# Redesigning a minibinder against thiamine-phosphate synthase

The target is thiamine-phosphate synthase.

Target sequence: MNPNTPPNRCRIVLIAPPSVQPGDVEAALAGGDVASVILPAEGTDEVSFQNFAEKVAAAAREAGVAVVVAGDTRVAGRIQADGIHVEGKKAALAEAVEHYQERMMVGVGGAKTRDDALELGEERPDYIFFGRFGYDNKPEPHSRNLSLGQWWAEMIEIPCIVMAGSDLASVEAVAATGVEFVALSSAVFGEGIDPREAVARANALLDETAPHFEG

Starting binder sequence: MDVSFESVKARKLARLRAKLAATEDPARAAELREFIAELEAMSDPDDPLLSSLSYYLERYRLFEAGLGPPGISRATLDFYARAIKRVYPDFEPR

Co-folded model of the target and the binder:
Amino acid sequence: MNPNTPPNRCRIVLIAPPSVQPGDVEAALAGGDVASVILPAEGTDEVSFQNFAEKVAAAAREAGVAVVVAGDTRVAGRIQADGIHVEGKKAALAEAVEHYQERMMVGVGGAKTRDDALELGEERPDYIFFGRFGYDNKPEPHSRNLSLGQWWAEMIEIPCIVMAGSDLASVEAVAATGVEFVALSSAVFGEGIDPREAVARANALLDETAPHFEG
Amino acid sequence: MDVSFESVKARKLARLRAKLAATEDPARAAELREFIAELEAMSDPDDPLLSSLSYYLERYRLFEAGLGPPGISRATLDFYARAIKRVYPDFEPR
């Protein structure tokens, strides 16, 4: 249980694809502050994905961390996820907002341009994600995601998440844009990495370097 | 705390103008001028891109009072509080 007041700076969102062991997610959550875990289905069969998601959700619930399911709204319902994540176009997002937003978080990804992002924002999702699941193997964050995130955070009220690179230190560049959240995946769950230590170190880097939000 | 369209717009413009005044990089300054011009041109008070804080605050208040839908978690409200706090740093989520 981590009941502390959220830090007044960019916070971590974990992306845990089904290839990640649920125990590694539990270890990551023990490393310090995490706002949410996103579970992308990534084409995994429904039974396997549900088994994975149930175990992660149990660990996240114990830690007081929100769980968001991307790509399978039936599994999201069965595990009582805190939210769903829609990849795609305005119409799909509008449908998800209409059907789910009353009782859970609805997030969106897939925007590649400012116009895409503004079109999605018209539906008032609970967050927008600049990044692509499974595409963080380079050490640095993708420059397009940084640019979109910086512009969005400066102009738009809807919170945004920007995906970091595989180098844990890349959280600094993401946080410097002023975005509310930095997403980590391979930097925490990659081969040979201790997920607990990685999350603790990422929080320490953010504590040291991230701009504080101020009025 | 005033989360109206006009108040949020005014606060965001003030933040951008302060950043512009402090910026030494000409490319960054040009970008900030572009952002300011775009924000100044926004005039629809129902524009969800500038009116979302009142929505998030209403959901936060319902949850705090125990009146929210059963699916709303504290973790979900932390997303809302984060957005509110960026514009209103004295906001204390509970």

All structures and all changes in binding described here are computed predictions, untested by experiment.

## Binder helices 1 and 2

Round 1 changes the binder's lysine 12 to valine, and computed binding stays about level. From helix 1, Lys12 lies against the target's Met155 and hydrogen-bonds to its backbone, whereas the short valine only grazes Glu154 and Met155. New contacts elsewhere, including a salt bridge from binder Glu34 to target Arg114, may offset the loss. The starting sequence remains the working design.

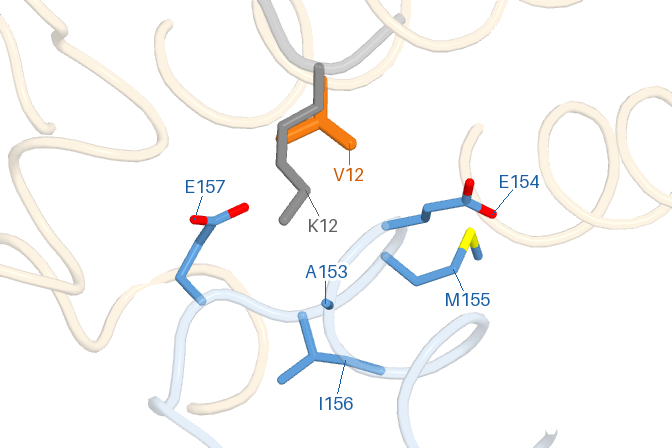
Lysine 12 to valine, with the old side chain in gray, the new one in orange and target residues Ala153 to Glu157 in blue. In every panel, a dashed line is a polar contact in that particular model; only those that persist from model to model count as bonds in the text.

Round 2 takes lysine 12 to glutamate instead. This variant is predicted to bind far worse and is dropped. No reliable pose emerges, so its contacts cannot be read. A plausible cause is repulsion, since a negative charge replaces a positive one near the target's Glu154 and Glu157.

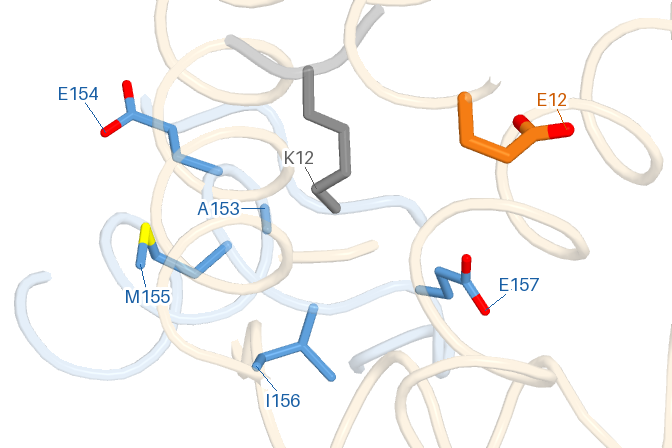
Lysine 12 to glutamate, with the variant laid onto the earlier design's pose beside target residues Ala153 to Glu157.

In round 3, leucine 32 to arginine in helix 2 leaves the ranking essentially unchanged. Leu32 hardly reaches the target's Glu154, while arginine forms a salt bridge with it. That glutamate already pairs with the binder's Lys19 and Arg28, so another positive partner may add little. Leucine stays.

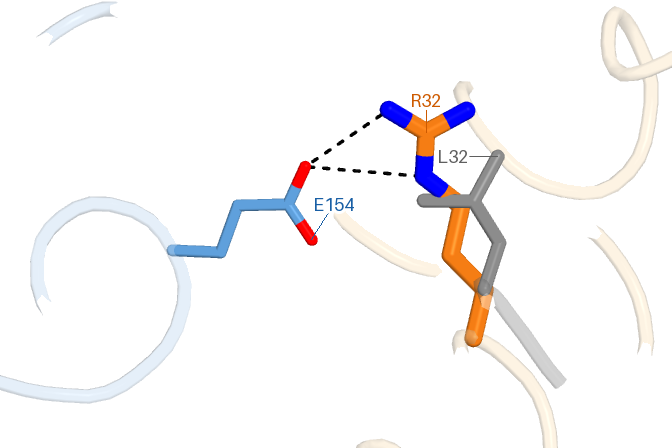
Leucine 32 to arginine, shown with the target's Glu154.

Round 4 replaces one of those partners, arginine 28 to histidine, with no clear effect on computed binding. The salt bridge to the target's Glu154 becomes a hydrogen bond, and binder Lys19 now packs against the same glutamate. A neutral polar partner appears to suffice here, but the working design keeps Arg28.

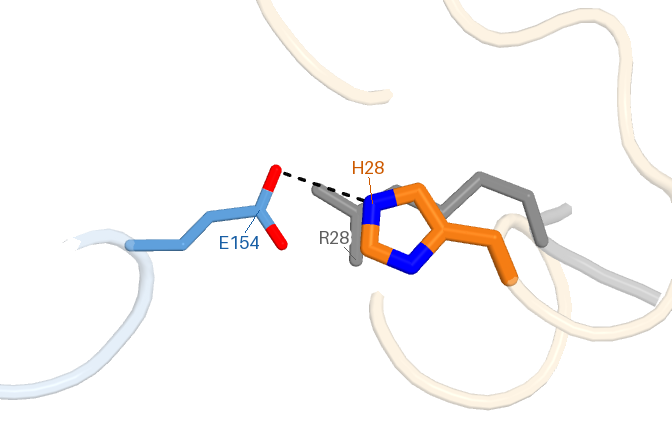
Arginine 28 to histidine beside the target's Glu154, with the old binder laid onto the new pose.

Round 5 combines lysine 12 to phenylalanine with phenylalanine 35 to arginine, and the modelled interface improves. Phe12 gives up the lysine's hydrogen bond but spreads its ring along the target from Glu154 to Glu157, where a helix runs into a loop. In helix 2, Arg35 preserves the old packing on the target's Trp151 and Met155 and adds a salt bridge to Glu154, although it approaches the like-charged Arg114.

Either the broader packing or the new charge pair could help, and the round cannot separate them. Both replacements enter the working design.

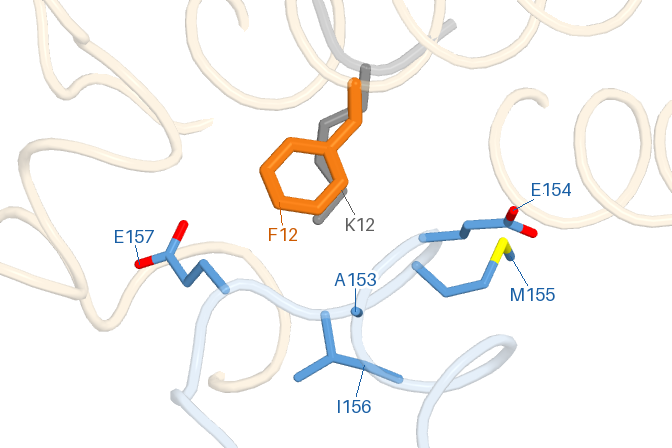
Lysine 12 to phenylalanine, shown with target residues Ala153 to Glu157.

## Binder helices 3 and 4

With serine 52 to aspartate in round 6, computed binding goes down sharply. Ser52, in helix 3, hydrogen-bonds to the target's Arg124 and uses its backbone to bond with Glu157. Aspartate keeps the backbone bond and makes a salt bridge with Arg124, which looks attractive in isolation. However, it also brings a negative charge close to Glu157, and binder Leu49 and Phe79 lose their packing on target Leu118 and Tyr127, respectively. These costs may outweigh the salt bridge. Serine is retained.

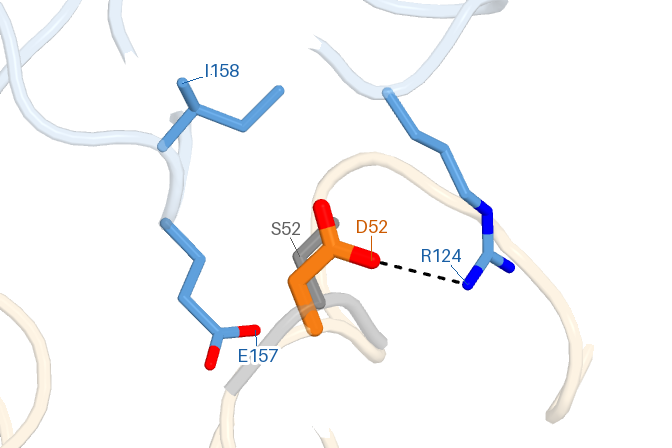
Serine 52 to aspartate, shown with the target's Arg124, Glu157 and Ile158.

Round 7 changes arginine 82 to glutamine in helix 4, and the variant is predicted to bind better. Both side chains fit against the target's Arg11, Glu180, Phe181 and Phe213, while the hydrogen bond to the target's backbone moves from Pro7 to Arg9. Arginine sets a positive charge beside the target's Arg11, so glutamine probably helps by filling the same site without that repulsion. Gln82 is carried forward.

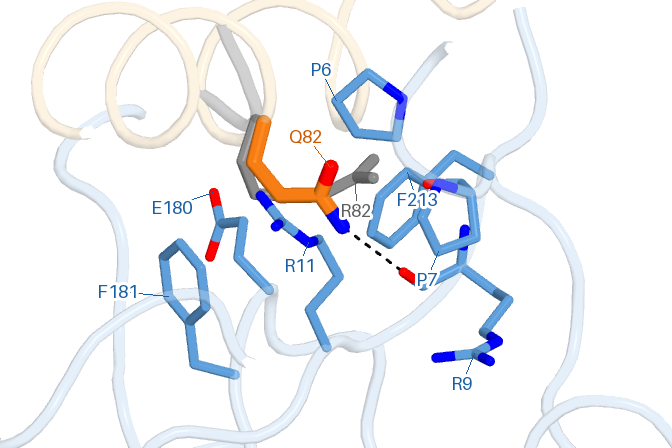
Arginine 82 to glutamine among target residues including Pro7, Arg9, Arg11, Glu180, Phe181 and Phe213.

## Helix 2, the following loop and the C-terminal region

Round 8 tries arginine 35 to glutamine, which ranks about the same as the working design. Glutamine still rests on the target's Trp151 and Met155, and a hydrogen bond to Glu154 replaces the salt bridge. The close approach of like charges at target Arg114 disappears, and binder Glu31 pairs with that arginine. The gains and losses may cancel, and Arg35 stays.

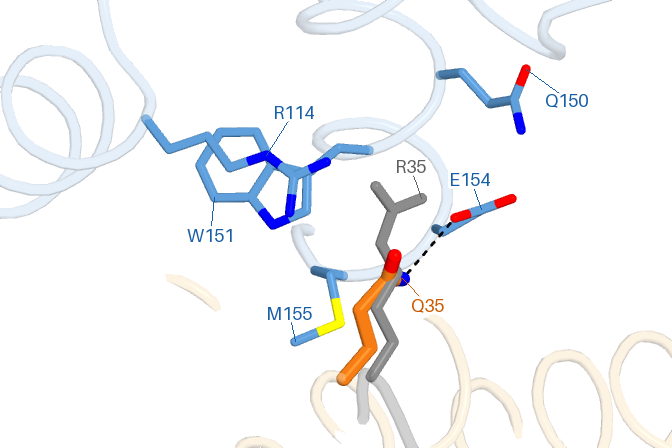
Arginine 35 to glutamine, shown with the target's Arg114, Gln150, Trp151, Glu154 and Met155.

The replacement in round 9, proline 48 to glutamate, is computed to be unfavorable. In the loop before helix 3, Pro48 lies against the target's Glu122 and Arg124. Glutamate touches only Glu122, a like charge, and the binder also loses Ser52's hydrogen bond and Tyr55's packing with Arg124. The rigid proline may hold this stretch in position, and it is kept.

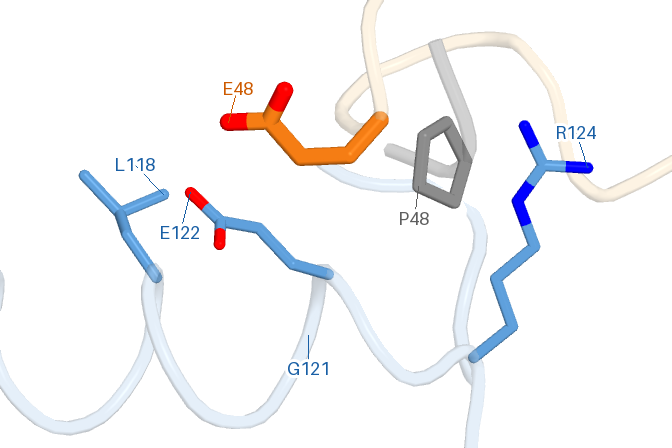
Proline 48 to glutamate, shown with the target's Leu118, Gly121, Glu122 and Arg124.

Round 10 pairs alanine 83 to tyrosine with proline 89 to glutamine. The modelled interface deteriorates greatly. In helix 4, Tyr83 keeps alanine's contact with the target's Pro159 and also reaches Glu157, hydrogen-bonding to its backbone. In the terminal loop, Gln89 bonds to the backbone of target Gly215 but loses proline's contact with Phe213.

Elsewhere, binder Arg15, Leu49 and Lys85 lose contacts. A bulky ring in a small space or a looser loop could be responsible, but neither change is tested alone. Both are discarded.

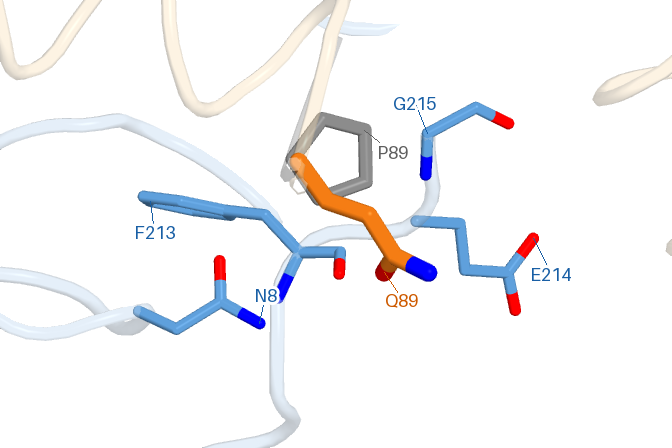
Proline 89 to glutamine, shown with the target's Asn8, Phe213, Glu214 and Gly215.

In round 11, glutamine 82 to methionine makes little difference to computed binding. Methionine cannot keep the hydrogen bond to the backbone of target Arg9, but it fills the same site and also touches Pro6. This suggests that packing without a positive charge matters more here than that particular bond. The working design keeps glutamine.

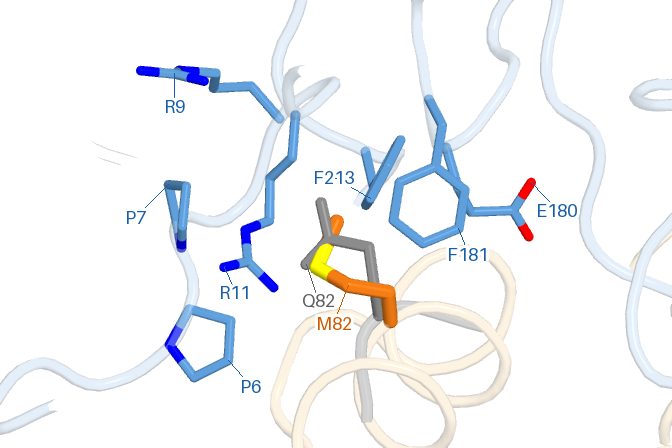
Glutamine 82 to methionine among target residues including Pro6, Arg9, Arg11, Glu180, Phe181 and Phe213.

Round 12 introduces arginine 35 to methionine together with leucine 50 to arginine, and the ranking holds roughly steady. Met35 covers the target's Trp151, Glu154 and Met155, with neither the salt bridge nor the nearby like charge. In the loop, Leu50 only brushes target Met155 and Glu157, whereas Arg50 hydrogen-bonds to the Met155 backbone. Meanwhile, binder Leu49 loses its backbone bond to Glu157 and its contact with Leu118. The individual effects are unknown, and neither replacement is adopted.

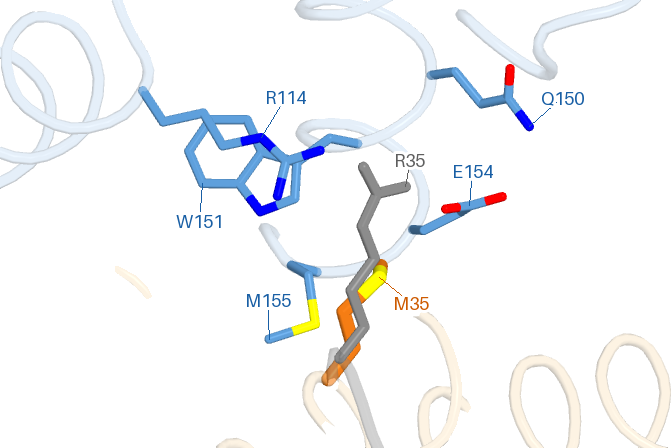
Arginine 35 to methionine, shown with the target's Arg114, Gln150, Trp151, Glu154 and Met155.

## Around the target's Glu157 and Glu180

Round 13 changes phenylalanine 12 to tryptophan, and computed binding goes down. Phe12 sits against the target's Glu154, Ile156 and Glu157, but tryptophan only skims the stretch from Ala153 to Glu157. Binder Arg59 and Arg86 also lose hydrogen bonds to the backbone of target Glu102 and Glu157, respectively. The larger ring seems unable to settle as closely, so Phe12 stays.

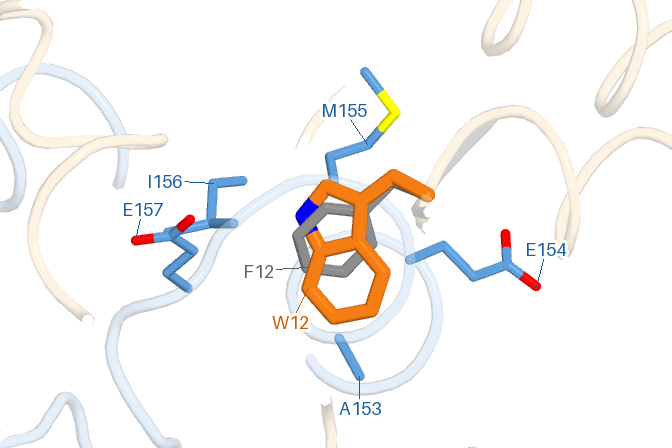
Phenylalanine 12 to tryptophan, shown with target residues Ala153 to Glu157.

Round 14 changes leucine 49 to arginine, and the variant ranks higher. This loop residue keeps its packing on the target's Leu118 and Ile156, as well as its backbone bond to Glu157. It gives up Gly121, which binder Pro48 now contacts, and binder Ser51 gains a backbone hydrogen bond to target Arg124.

Arginine's long hydrocarbon stem can stand in for leucine, and its charge may suit the nearby acidic surface. It forms no salt bridge, however, so the contacts explain the gain only partly. Arg49 joins the working design.

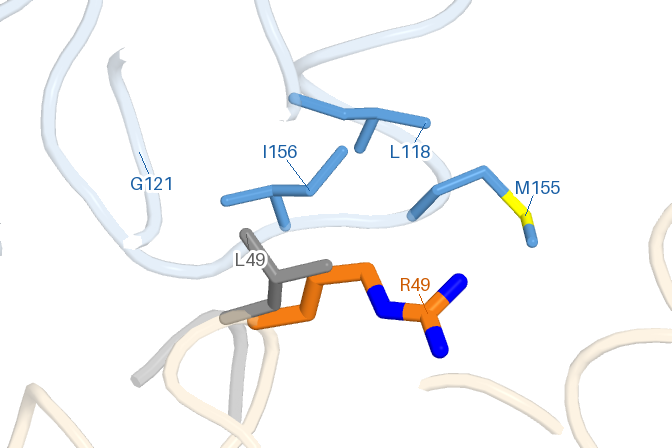
Leucine 49 to arginine, shown with the target's Leu118, Gly121, Met155 and Ile156.

Round 15 combines serine 52 to arginine with glutamine 82 to histidine, and predicted binding is about unchanged. Arg52 packs on the target's Arg124, Glu157 and Ile158 and bonds to the Arg124 backbone, but it brings like charges together, and binder Ser51 loses its bonds to Arg124. His82 reproduces glutamine's packing and its hydrogen bonds to the backbone of target Arg9 and Glu180. The pair is tolerated but not carried forward.

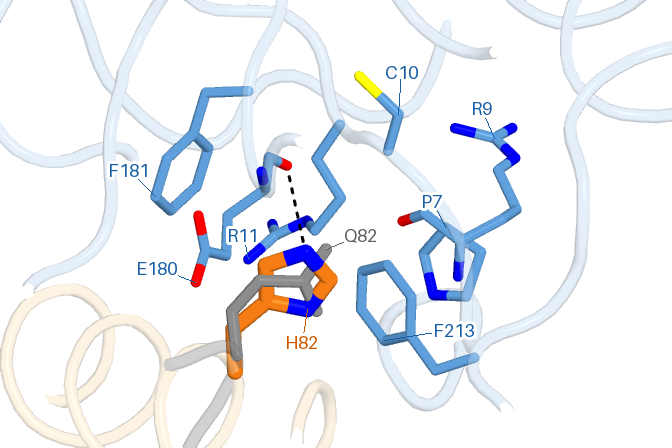
Glutamine 82 to histidine among target residues including Arg9, Arg11, Glu180, Phe181 and Phe213.

## The complete interface

The best design is the one from round 14, carrying Phe12, Arg35, Arg49 and Gln82. It is predicted to bind far better than the starting binder, and its interface is modelled with confidence.

Final binder sequence: MDVSFESVKARFLARLRAKLAATEDPARAAELRERIAELEAMSDPDDPRLSSLSYYLERYRLFEAGLGPPGISRATLDFYAQAIKRVYPDFEPR

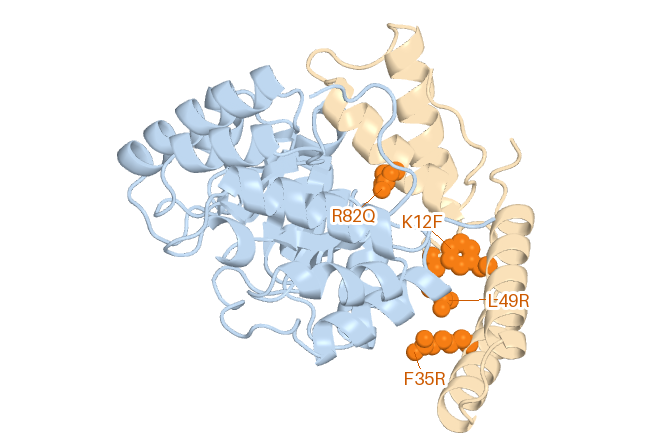
The whole final complex, with the target in pale blue, the binder in pale orange and the side chains that differ from the start as orange spheres.

The predictions favor a binder that covers the target from Trp151 to Glu157 and offers Glu154 positive or polar partners, here Lys19, Arg28 and Arg35. Phenylalanine suits binder position 12, although its gain comes jointly with Arg35. Position 35 accepts varied side chains that pack on the target's Trp151 and Met155.

In the middle of the interface, the models favor proline at binder position 48, arginine at 49 and a small, neutral serine at 52. This segment holds the target's Arg124 and Glu157, largely through hydrogen bonds. Helix 4 is best served by an uncharged side chain at 82, such as glutamine or methionine, beside the target's Arg11. Binder Phe79, Tyr80 and Arg86, never varied here, add packing on the target's Met105, Tyr127 and Phe181 and polar contacts with Asp126 and Glu180.

The predictions argue against acidic residues at binder positions 12, 48 and 52, tryptophan at 12, and the combination of Tyr83 with Gln89. An added salt bridge or hydrogen bond is no guarantee of better computed binding, especially when neighboring contacts are lost.